The starting design is an antibody Fv against nucleoside 2-deoxyribosyltransferase from Vibrio hangzhouensis.

Target sequence: MEQVIYIVGSFSNLSKMNSVYSSFLKSGISALISEPNQGSGVDGCLERIRRSDIVYVLNYDGYVGKSVALDIGYALALEKQVYSLEPVVDPNVSHLIAGVVSPEGLIKTLKEGGTSHHIAQVNA

Starting design: VH: EVQLQESGAELMKPGASVKISCKATGYTFKSLILEWIKQRPGHSLEWIGEILVGFGLTYYNEKVKGKVTFTADASSNTAYMQLSSLTSEDSAVYYCARGKNPMAYWGQGTTLTVSS VL: DIELTQSPATLSVTPGDSVSLSCRASQSLNLALHWYQQKSHESPRLLIKYALNRHSGIPSRFSGSGSGTDFTLSINSVETEDFGVYFCQQFFDFPFTFGGGTKLDIK

Here is the predicted structure of the unmutated complex.
């Protein structure tokens, strides 16, 4: 079955996030992304989580804000796996992340058989 | 392979209620997210809403609030959409589709005709 | 709600012609657009996902291009089985919405 990745992060990094989004799509991997001009706000983000299999947090510099923390909590409640680009700085959140993986590493894992293989990462 | 089989055509009178079924095979039913789509003759497709079968969660387009109810029966691998207080504007073909993005798996459609 | 405007409404062609179908969004969608084909009395069939990517099993004569607000479905050398109605669908934001469709007719 095809995996769907939901890409989330701070809109201050939107250009970088769009680049990652495009790389997933060009690799043939289905992906969703949050953008500031989505009028459904938080409800739209929650809907995108519901239709995804994996939430991928682009936490440049390790930062996770309030909106992304809400997304993580919702994803975990729906038994979705959550991965991040970098180790999460906030110790209250870092233990909720299944692993740390680069976009290229995640793409490779998904093309080789999905998430049944461990993405062996430990948050610092 | 995912297959979605809908119930047969319905002819109904205004004010009645109808329940359209969508039987899913080739997929774990509890993991199913099912979309419901309306198409009136000569009109485009309209998203009605979705059901997350495993969590019993339903979400409706605001345009159909109070008109539509989604349910599911795990013992028969069947989801249902009930439409109430039928009017001629409810005459349409109704599709169920698997809610993965994109919607690559569709039922065959159920034609509902509401006439006095 | 995000509006999708498809043009032309109807396109009459001879098999072997190449065509382009337009979908314009009321706001930027990035790449969050799918294309479907619907033949008379049939369910929609997914053709192009994420504006650019052909779905599995779709002939190579179909291709998608564009991003943002302007999207194109191209069919190189139309075949008789290609006649029907084509819809674009945005999944950028909820609720999901569809364009009004372009009917591809035989001349």
């Amino acid at each position: 079955m095809e995996q769907v990745i939901y890409i989330v992060g701070s809109f201050s990094n939107l250009s970088k996030m769009n680049s990652v989004y495009s790389s997933f799509l060009k690799s043939g991997i289905s992906a969703l992304i949050s953008e500031p001009n989505q009028g459904s706000g938080v409800d739209g983000c929650l809907e995108r989580i519901r239709r995804s299999d994996i939430v991928y947090v682009l936490n440049y510099d390790g930062y996770v804000g309030k909106s992304v923390a809400l997304d993580i909590g919702y994803a975990l409640a729906l038994e979705k796996q959550v991965y991040s680009l970098e180790p999460v700085v906030d110790p209250n959140v870092s233990h909720l992340i299944a692993g740390v993986v680069s976009p290229e590493g995640l793409i490779k894992t998904l093309k080789e058989g999905g998430t049944s293989h461990h993405i062996a990462q430990v948050n610092a | 392979e995912v297959q979605l089989q809908e119930s047969g055509a319905e002819l109904m009178k205004p004010g009645a209620s109808v329940k359209i079924s969508c039987k899913a095979t080739g997929y774990t039913f509890k993991s199913l997210i099912l979309e419901w789509i309306k198409q009136r003759p000569g009109h485009s497709l309209e998203w009605i809403g979705e059901i997350l079968v495993g969590f019993g969660l339903t979400y409706y387009n605001e345009k159909v609030k109070g008109k539509v109810t989604f349910t599911a029966d795990a013992s028969s691998n069947t989801a249902y959409m009930q439409l109430s207080s039928l009017t001629s504007e409810d005459s349409a073909v109704y599709y169920c589709a698997r809610g993965k993005n994109p919607m690559a798996y569709w039922g065959q459609g159920t034609t509902l005709t509401v006439s006095s | 709600d995000i509006e999708l405007t498809q043009s032309p409404a109807t396109l009459s062609v001879t098999p072997g012609d190449s065509v382009s179908l337009s979908c314009r969004a009321s706001q930027s969608l990035n790449l969050a657009l799918h294309w479907y084909q619907q033949k008379s009395h049939e369910s929609p069939r997914l053709l192009i996902k994420y504006a650019l990517n052909r779905h599995s099993g779709i002939p190579s004569r179909f291709s998608g291009s564009g991003s943002g607000t302007d999207f194109t479905l191209s069919i190189n050398s139309v075949e008789t089985e290609d006649f029907g109605v084509y819809f674009c669908q945005q999944f950028f934001d909820f609720p999901f919405t569809f364009g009004g469709g372009t009917k591809l007719d035989i001349k």

Binder residues are marked HC (heavy chain) or LC (light chain) and numbered sequentially along each chain, while unmarked residues are the target's. All structures and binding changes come from computational prediction rather than measurement.

HC E35 and HC E50 form salt bridges with R51 on a target helix, and HC E50 also reaches R50. HC K100 pairs with D53, and HC F55 rests on L78. LC CDR3 follows the target's loop from E35 to S40, where LC D93 makes hydrogen bonds and pairs with R48. LC CDR1 and CDR2 cover the surface around Y21, L25 and S30. This design is the first template, the design on which mutants are built and against which they are judged.

With HC Y59F/LC D93Q in place, the binder is predicted to underperform the template badly. In the template, HC Y59 lies against R50, while LC D93 bonds to G39 and S40 and pairs with R48. The mutant cannot be placed reliably on the target. Loss of the carboxylate is a plausible cause, though the missing tyrosine hydroxyl may contribute.

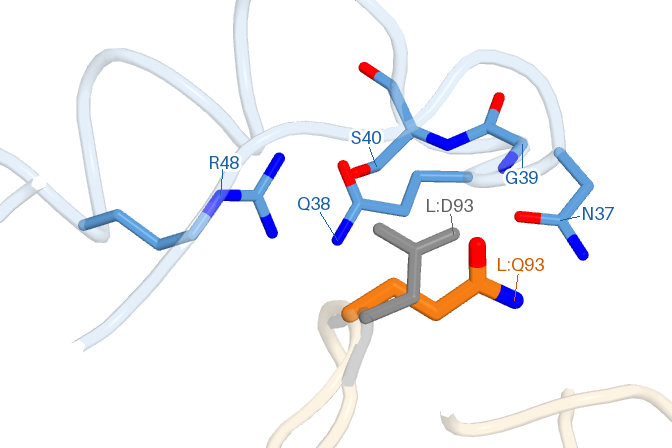
LC D93Q laid onto the template's pose near target Q38, G39, S40 and R48, with the old side chain gray, the new one orange and target residues blue. Only one of the repeated predictions is pictured each time, with dashes for its possible hydrogen bonds; the text goes by what most predictions agree on, which may be fewer bonds.

The HC I33H/LC F92H change increases the binder's predicted affinity, and this mutant becomes the template. HC I33 only grazes R50 and R51, whereas histidine settles against R51. LC H92 keeps the phenylalanine's packing along E35, N37 and Q38 and gains a hydrogen bond to N37, though a backbone bond to R48 goes. Polar rings may suit these polar surfaces, but neither substitution can be credited alone.

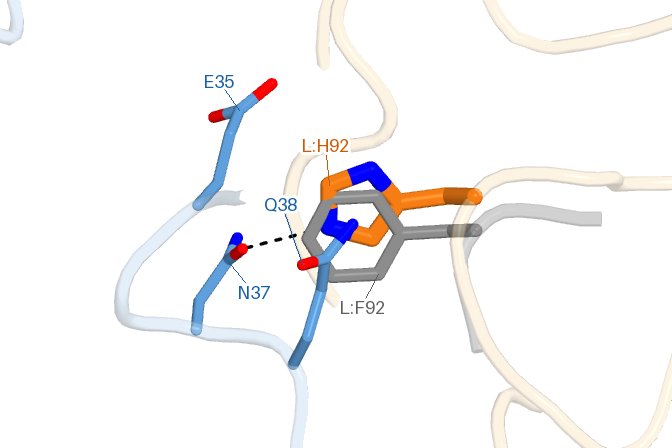
LC F92H beside target E35, N37 and Q38.

In terms of computed binding, LC L31Q/LC H92F is a long step backward. Glutamine still touches L25, but sets an amide where two leucines met. The restored phenylalanine gives up the hydrogen bond to N37 while regaining the backbone bond to R48. Either a poorer hydrophobic match or the less polar ring could be responsible.

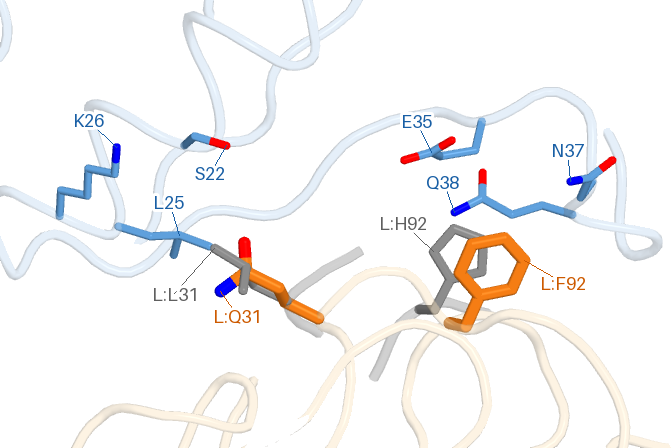
LC L31Q/LC H92F with target S22, L25, K26, E35, N37 and Q38.

The HC N101K/LC H92F mutant is expected to bind much more weakly than the template. In CDR3, HC N101 holds S30 through both backbone and side chain, and lysine trades those hydrogen bonds for contact with E2. LC F92 again lacks the bond to N37, so the cost of leaving S30 cannot be separated out.

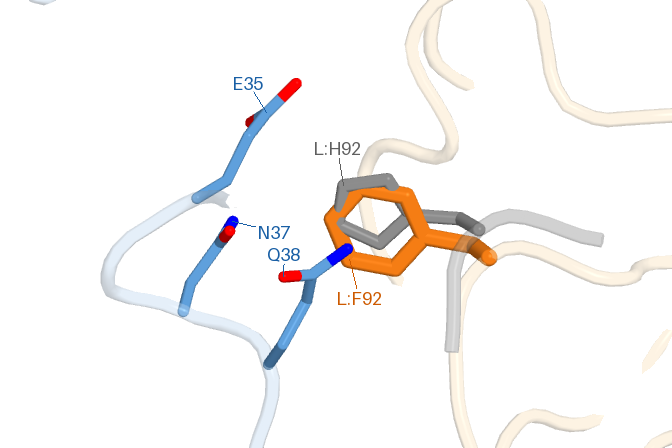
LC H92F next to target E35, N37 and Q38.

With LC A32L/LC Y50A in place, the modelled binder falls far short of the template. LC Y50 spreads over L25, I29 and S30 and hydrogen-bonds to E2 and S30, which a methyl group cannot reproduce. LC A32 only brushes Y21, and leucine might crowd that spot. Both readings are tentative, since no dependable pose emerges.

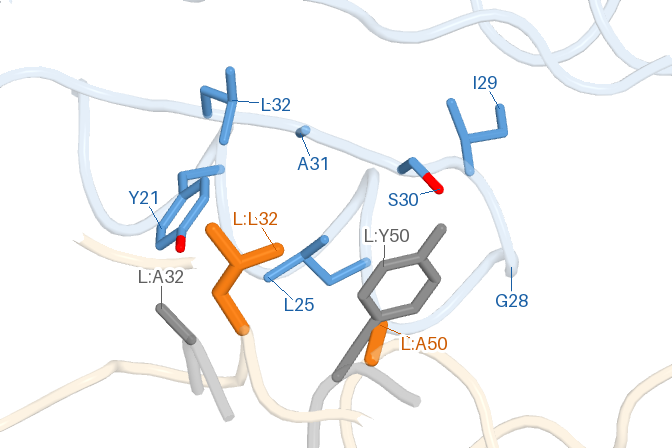
LC A32L/LC Y50A among target Y21, L25, I29, S30 and L32.

The LC D93Y substitution sharply decreases predicted affinity. Tyrosine keeps the contact with Q38 but loses the salt bridge to R48 and the hydrogen bonds to G39 and S40. As the only substitution, it suggests that this site needs a compact carboxylate, able to accept bonds from the loop while countering the arginine's charge.

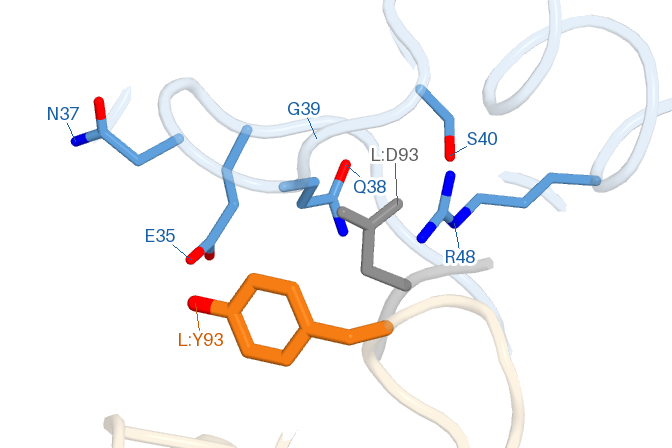
LC D93Y with target Q38, G39, S40 and R48.

For predicted binding, HC E50K/LC L31S is a major setback. HC E50 pairs with R50 and R51 despite sitting near the acidic E47. Lysine might suit E47, but it probably repels the arginines, and serine offers L25 less hydrophobic surface than LC L31 does. The mutant's placement is too uncertain to confirm either effect.

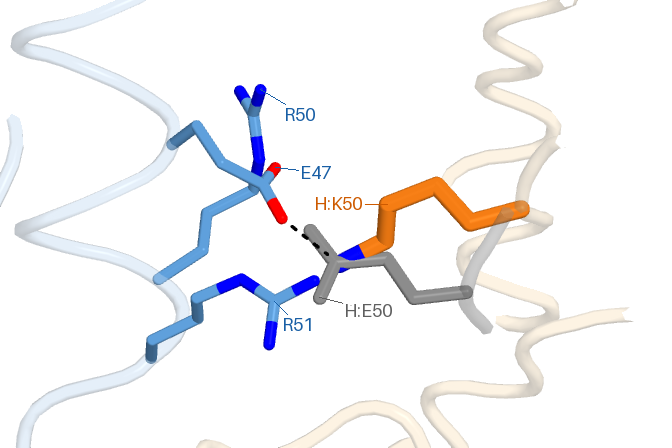
HC E50K near target E47, R50 and R51.

The HC K100R mutant is expected to bind more strongly than the template, and replaces it. Arginine preserves this CDR3 position's salt bridge to D53, contact with V4 and backbone bond to R51. It also exchanges packing on R51 for a hydrogen bond to that residue's backbone. The guanidinium group's extra donors likely explain the gain.

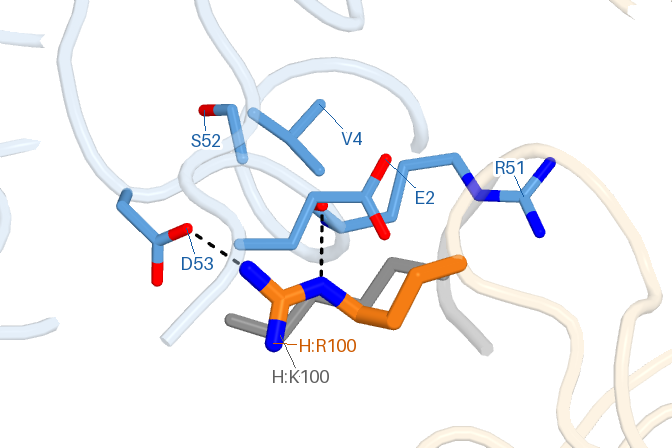
HC K100R with target E2, V4, R51 and D53.

With LC H92F/LC F94L in place, the binder is computed to trail the template by a wide margin. LC F94 lies along G44, E47, R48 and R51, a stretch of helix that the smaller leucine may cover poorly. The polar ring of LC H92 is removed as well, and without a trustworthy pose the blame cannot be divided.

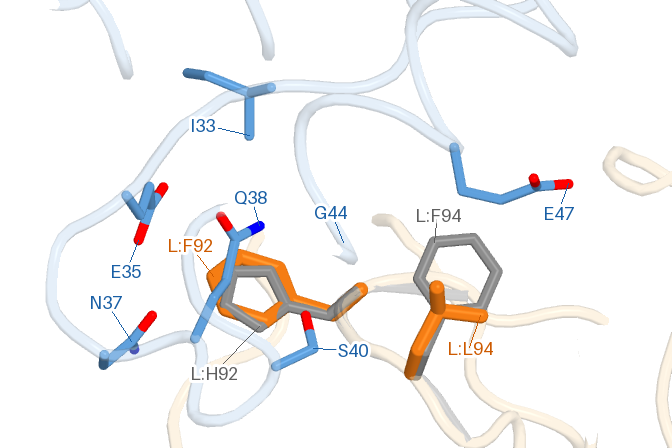
LC H92F/LC F94L laid onto the template's pose, with target N37, Q38, S40, G44 and E47.

The LC N53G/LC D93I change greatly lowers predicted affinity. LC N53 only skims L25, K26 and G28, whereas isoleucine can make none of LC D93's side-chain bonds to G39, S40 and R48. No reliable pose is found, but the result fits the other replacements of this aspartate. Glycine may also loosen LC CDR2.

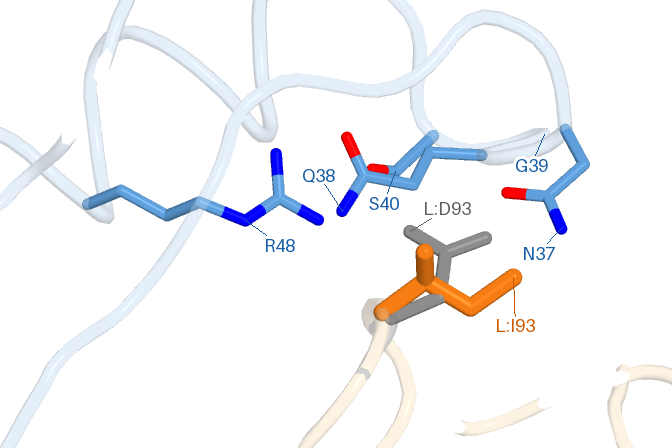
LC D93I laid onto the template's pose, near target Q38, G39, S40 and R48.

In terms of modelled binding, LC N30L is neither a gain nor a loss, and the template stays. This CDR1 asparagine hydrogen-bonds to N18 and touches Y21, while leucine simply packs against both. The added packing may offset the lost bonds.

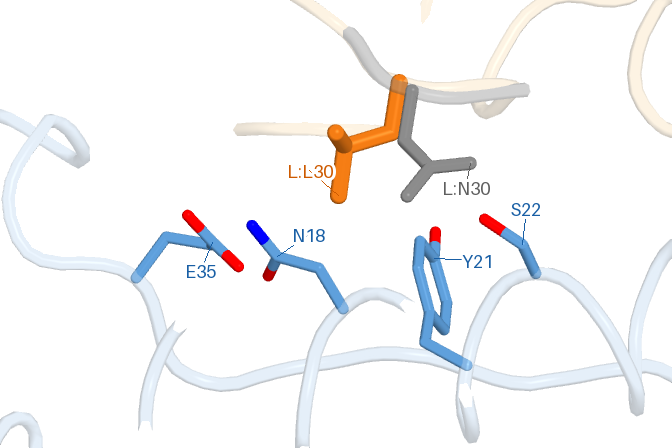
LC N30L beside target N18, Y21, S22 and E35.

The HC F55Y/HC L57F mutant is predicted to bind more strongly and becomes the template. In CDR2, HC Y55 rests on L78 as the phenylalanine did, while HC F57 keeps the leucine's contact with R50 and extends to L78. Broader aromatic coverage is a reasonable explanation, although neither substitution is tested alone.

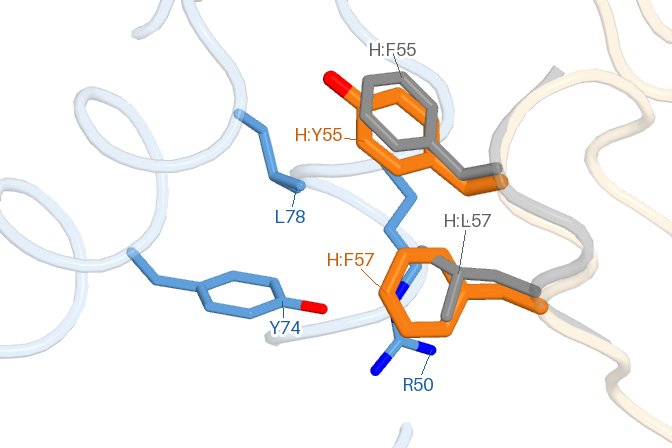
HC F55Y/HC L57F with target R50, Y74 and L78.

With LC L52F/LC H92F in place, the binder is expected to underperform the template. LC F52 touches K26 as the leucine did, and LC F92 keeps the histidine's contacts with E35 and Q38 while adding N37. The contacts do not explain this loss, particularly as LC H92 has no hydrogen bond to N37 in this template.

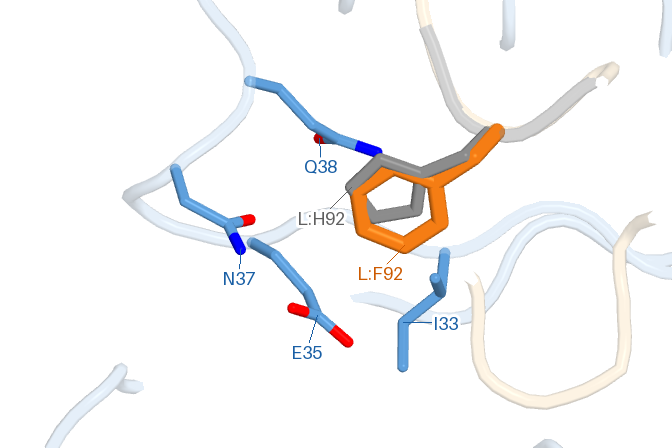
LC H92F among target I33, E35, N37 and Q38.

Repeated on the current template, LC N30L leaves predicted affinity about the same and is not kept. Hydrogen bonds to N18 again give way to packing, and contact with Y21 persists, so those bonds seem dispensable.

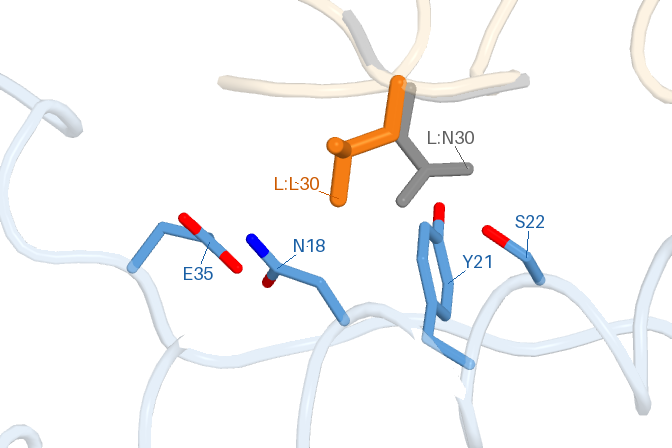
LC N30L with target N18, Y21, S22 and E35.

The best design carries HC I33H/HC F55Y/HC L57F/HC K100R/LC F92H. It is predicted to bind far better than the starting design, and its interface is modelled with confidence.

Final design: VH: EVQLQESGAELMKPGASVKISCKATGYTFKSLHLEWIKQRPGHSLEWIGEILVGYGFTYYNEKVKGKVTFTADASSNTAYMQLSSLTSEDSAVYYCARGRNPMAYWGQGTTLTVSS VL: DIELTQSPATLSVTPGDSVSLSCRASQSLNLALHWYQQKSHESPRLLIKYALNRHSGIPSRFSGSGSGTDFTLSINSVETEDFGVYFCQQFHDFPFTFGGGTKLDIK

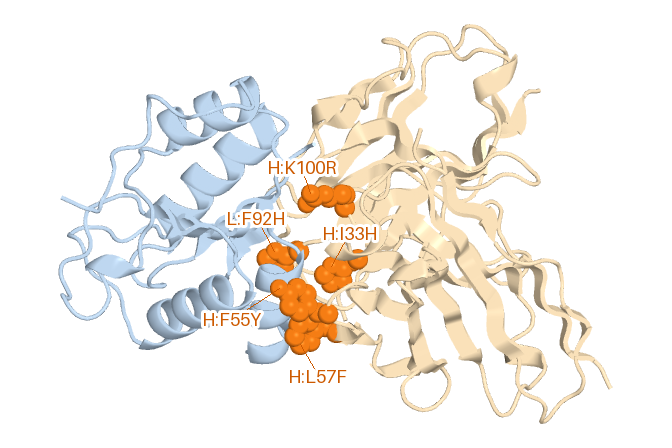
The final complex, with the target pale blue, the binder pale orange and side chains that differ from the start as orange spheres.

The predictions favor a binder that complements the target's charges. That means aspartate at LC 93 for R48 and the G39–S40 loop, glutamates at HC 35 and HC 50 for R51, and arginine over lysine at HC 100 for D53 and the R51 backbone. The evidence is cleanest for LC 93 and HC 100, each of which is changed alone.

Around those charges, the favored design places rings: histidine at HC 33 against R51, histidine at LC 92 along E35 and Q38, HC Y55 and HC F57 over L78, LC F94 along the helix, and LC Y50 across L25 and S30. It also keeps the hydrophobic LC L31 on L25 and the polar HC N101 on S30. These preferences rest on paired substitutions and are less certain. LC 30 accepts either asparagine or leucine.

The predictions argue against removing the charge at LC 93 and, more tentatively, against putting a positive charge at HC 50 or shrinking LC Y50 or LC F94. They also disfavor returning LC 92 to phenylalanine, which loses in every pairing tried.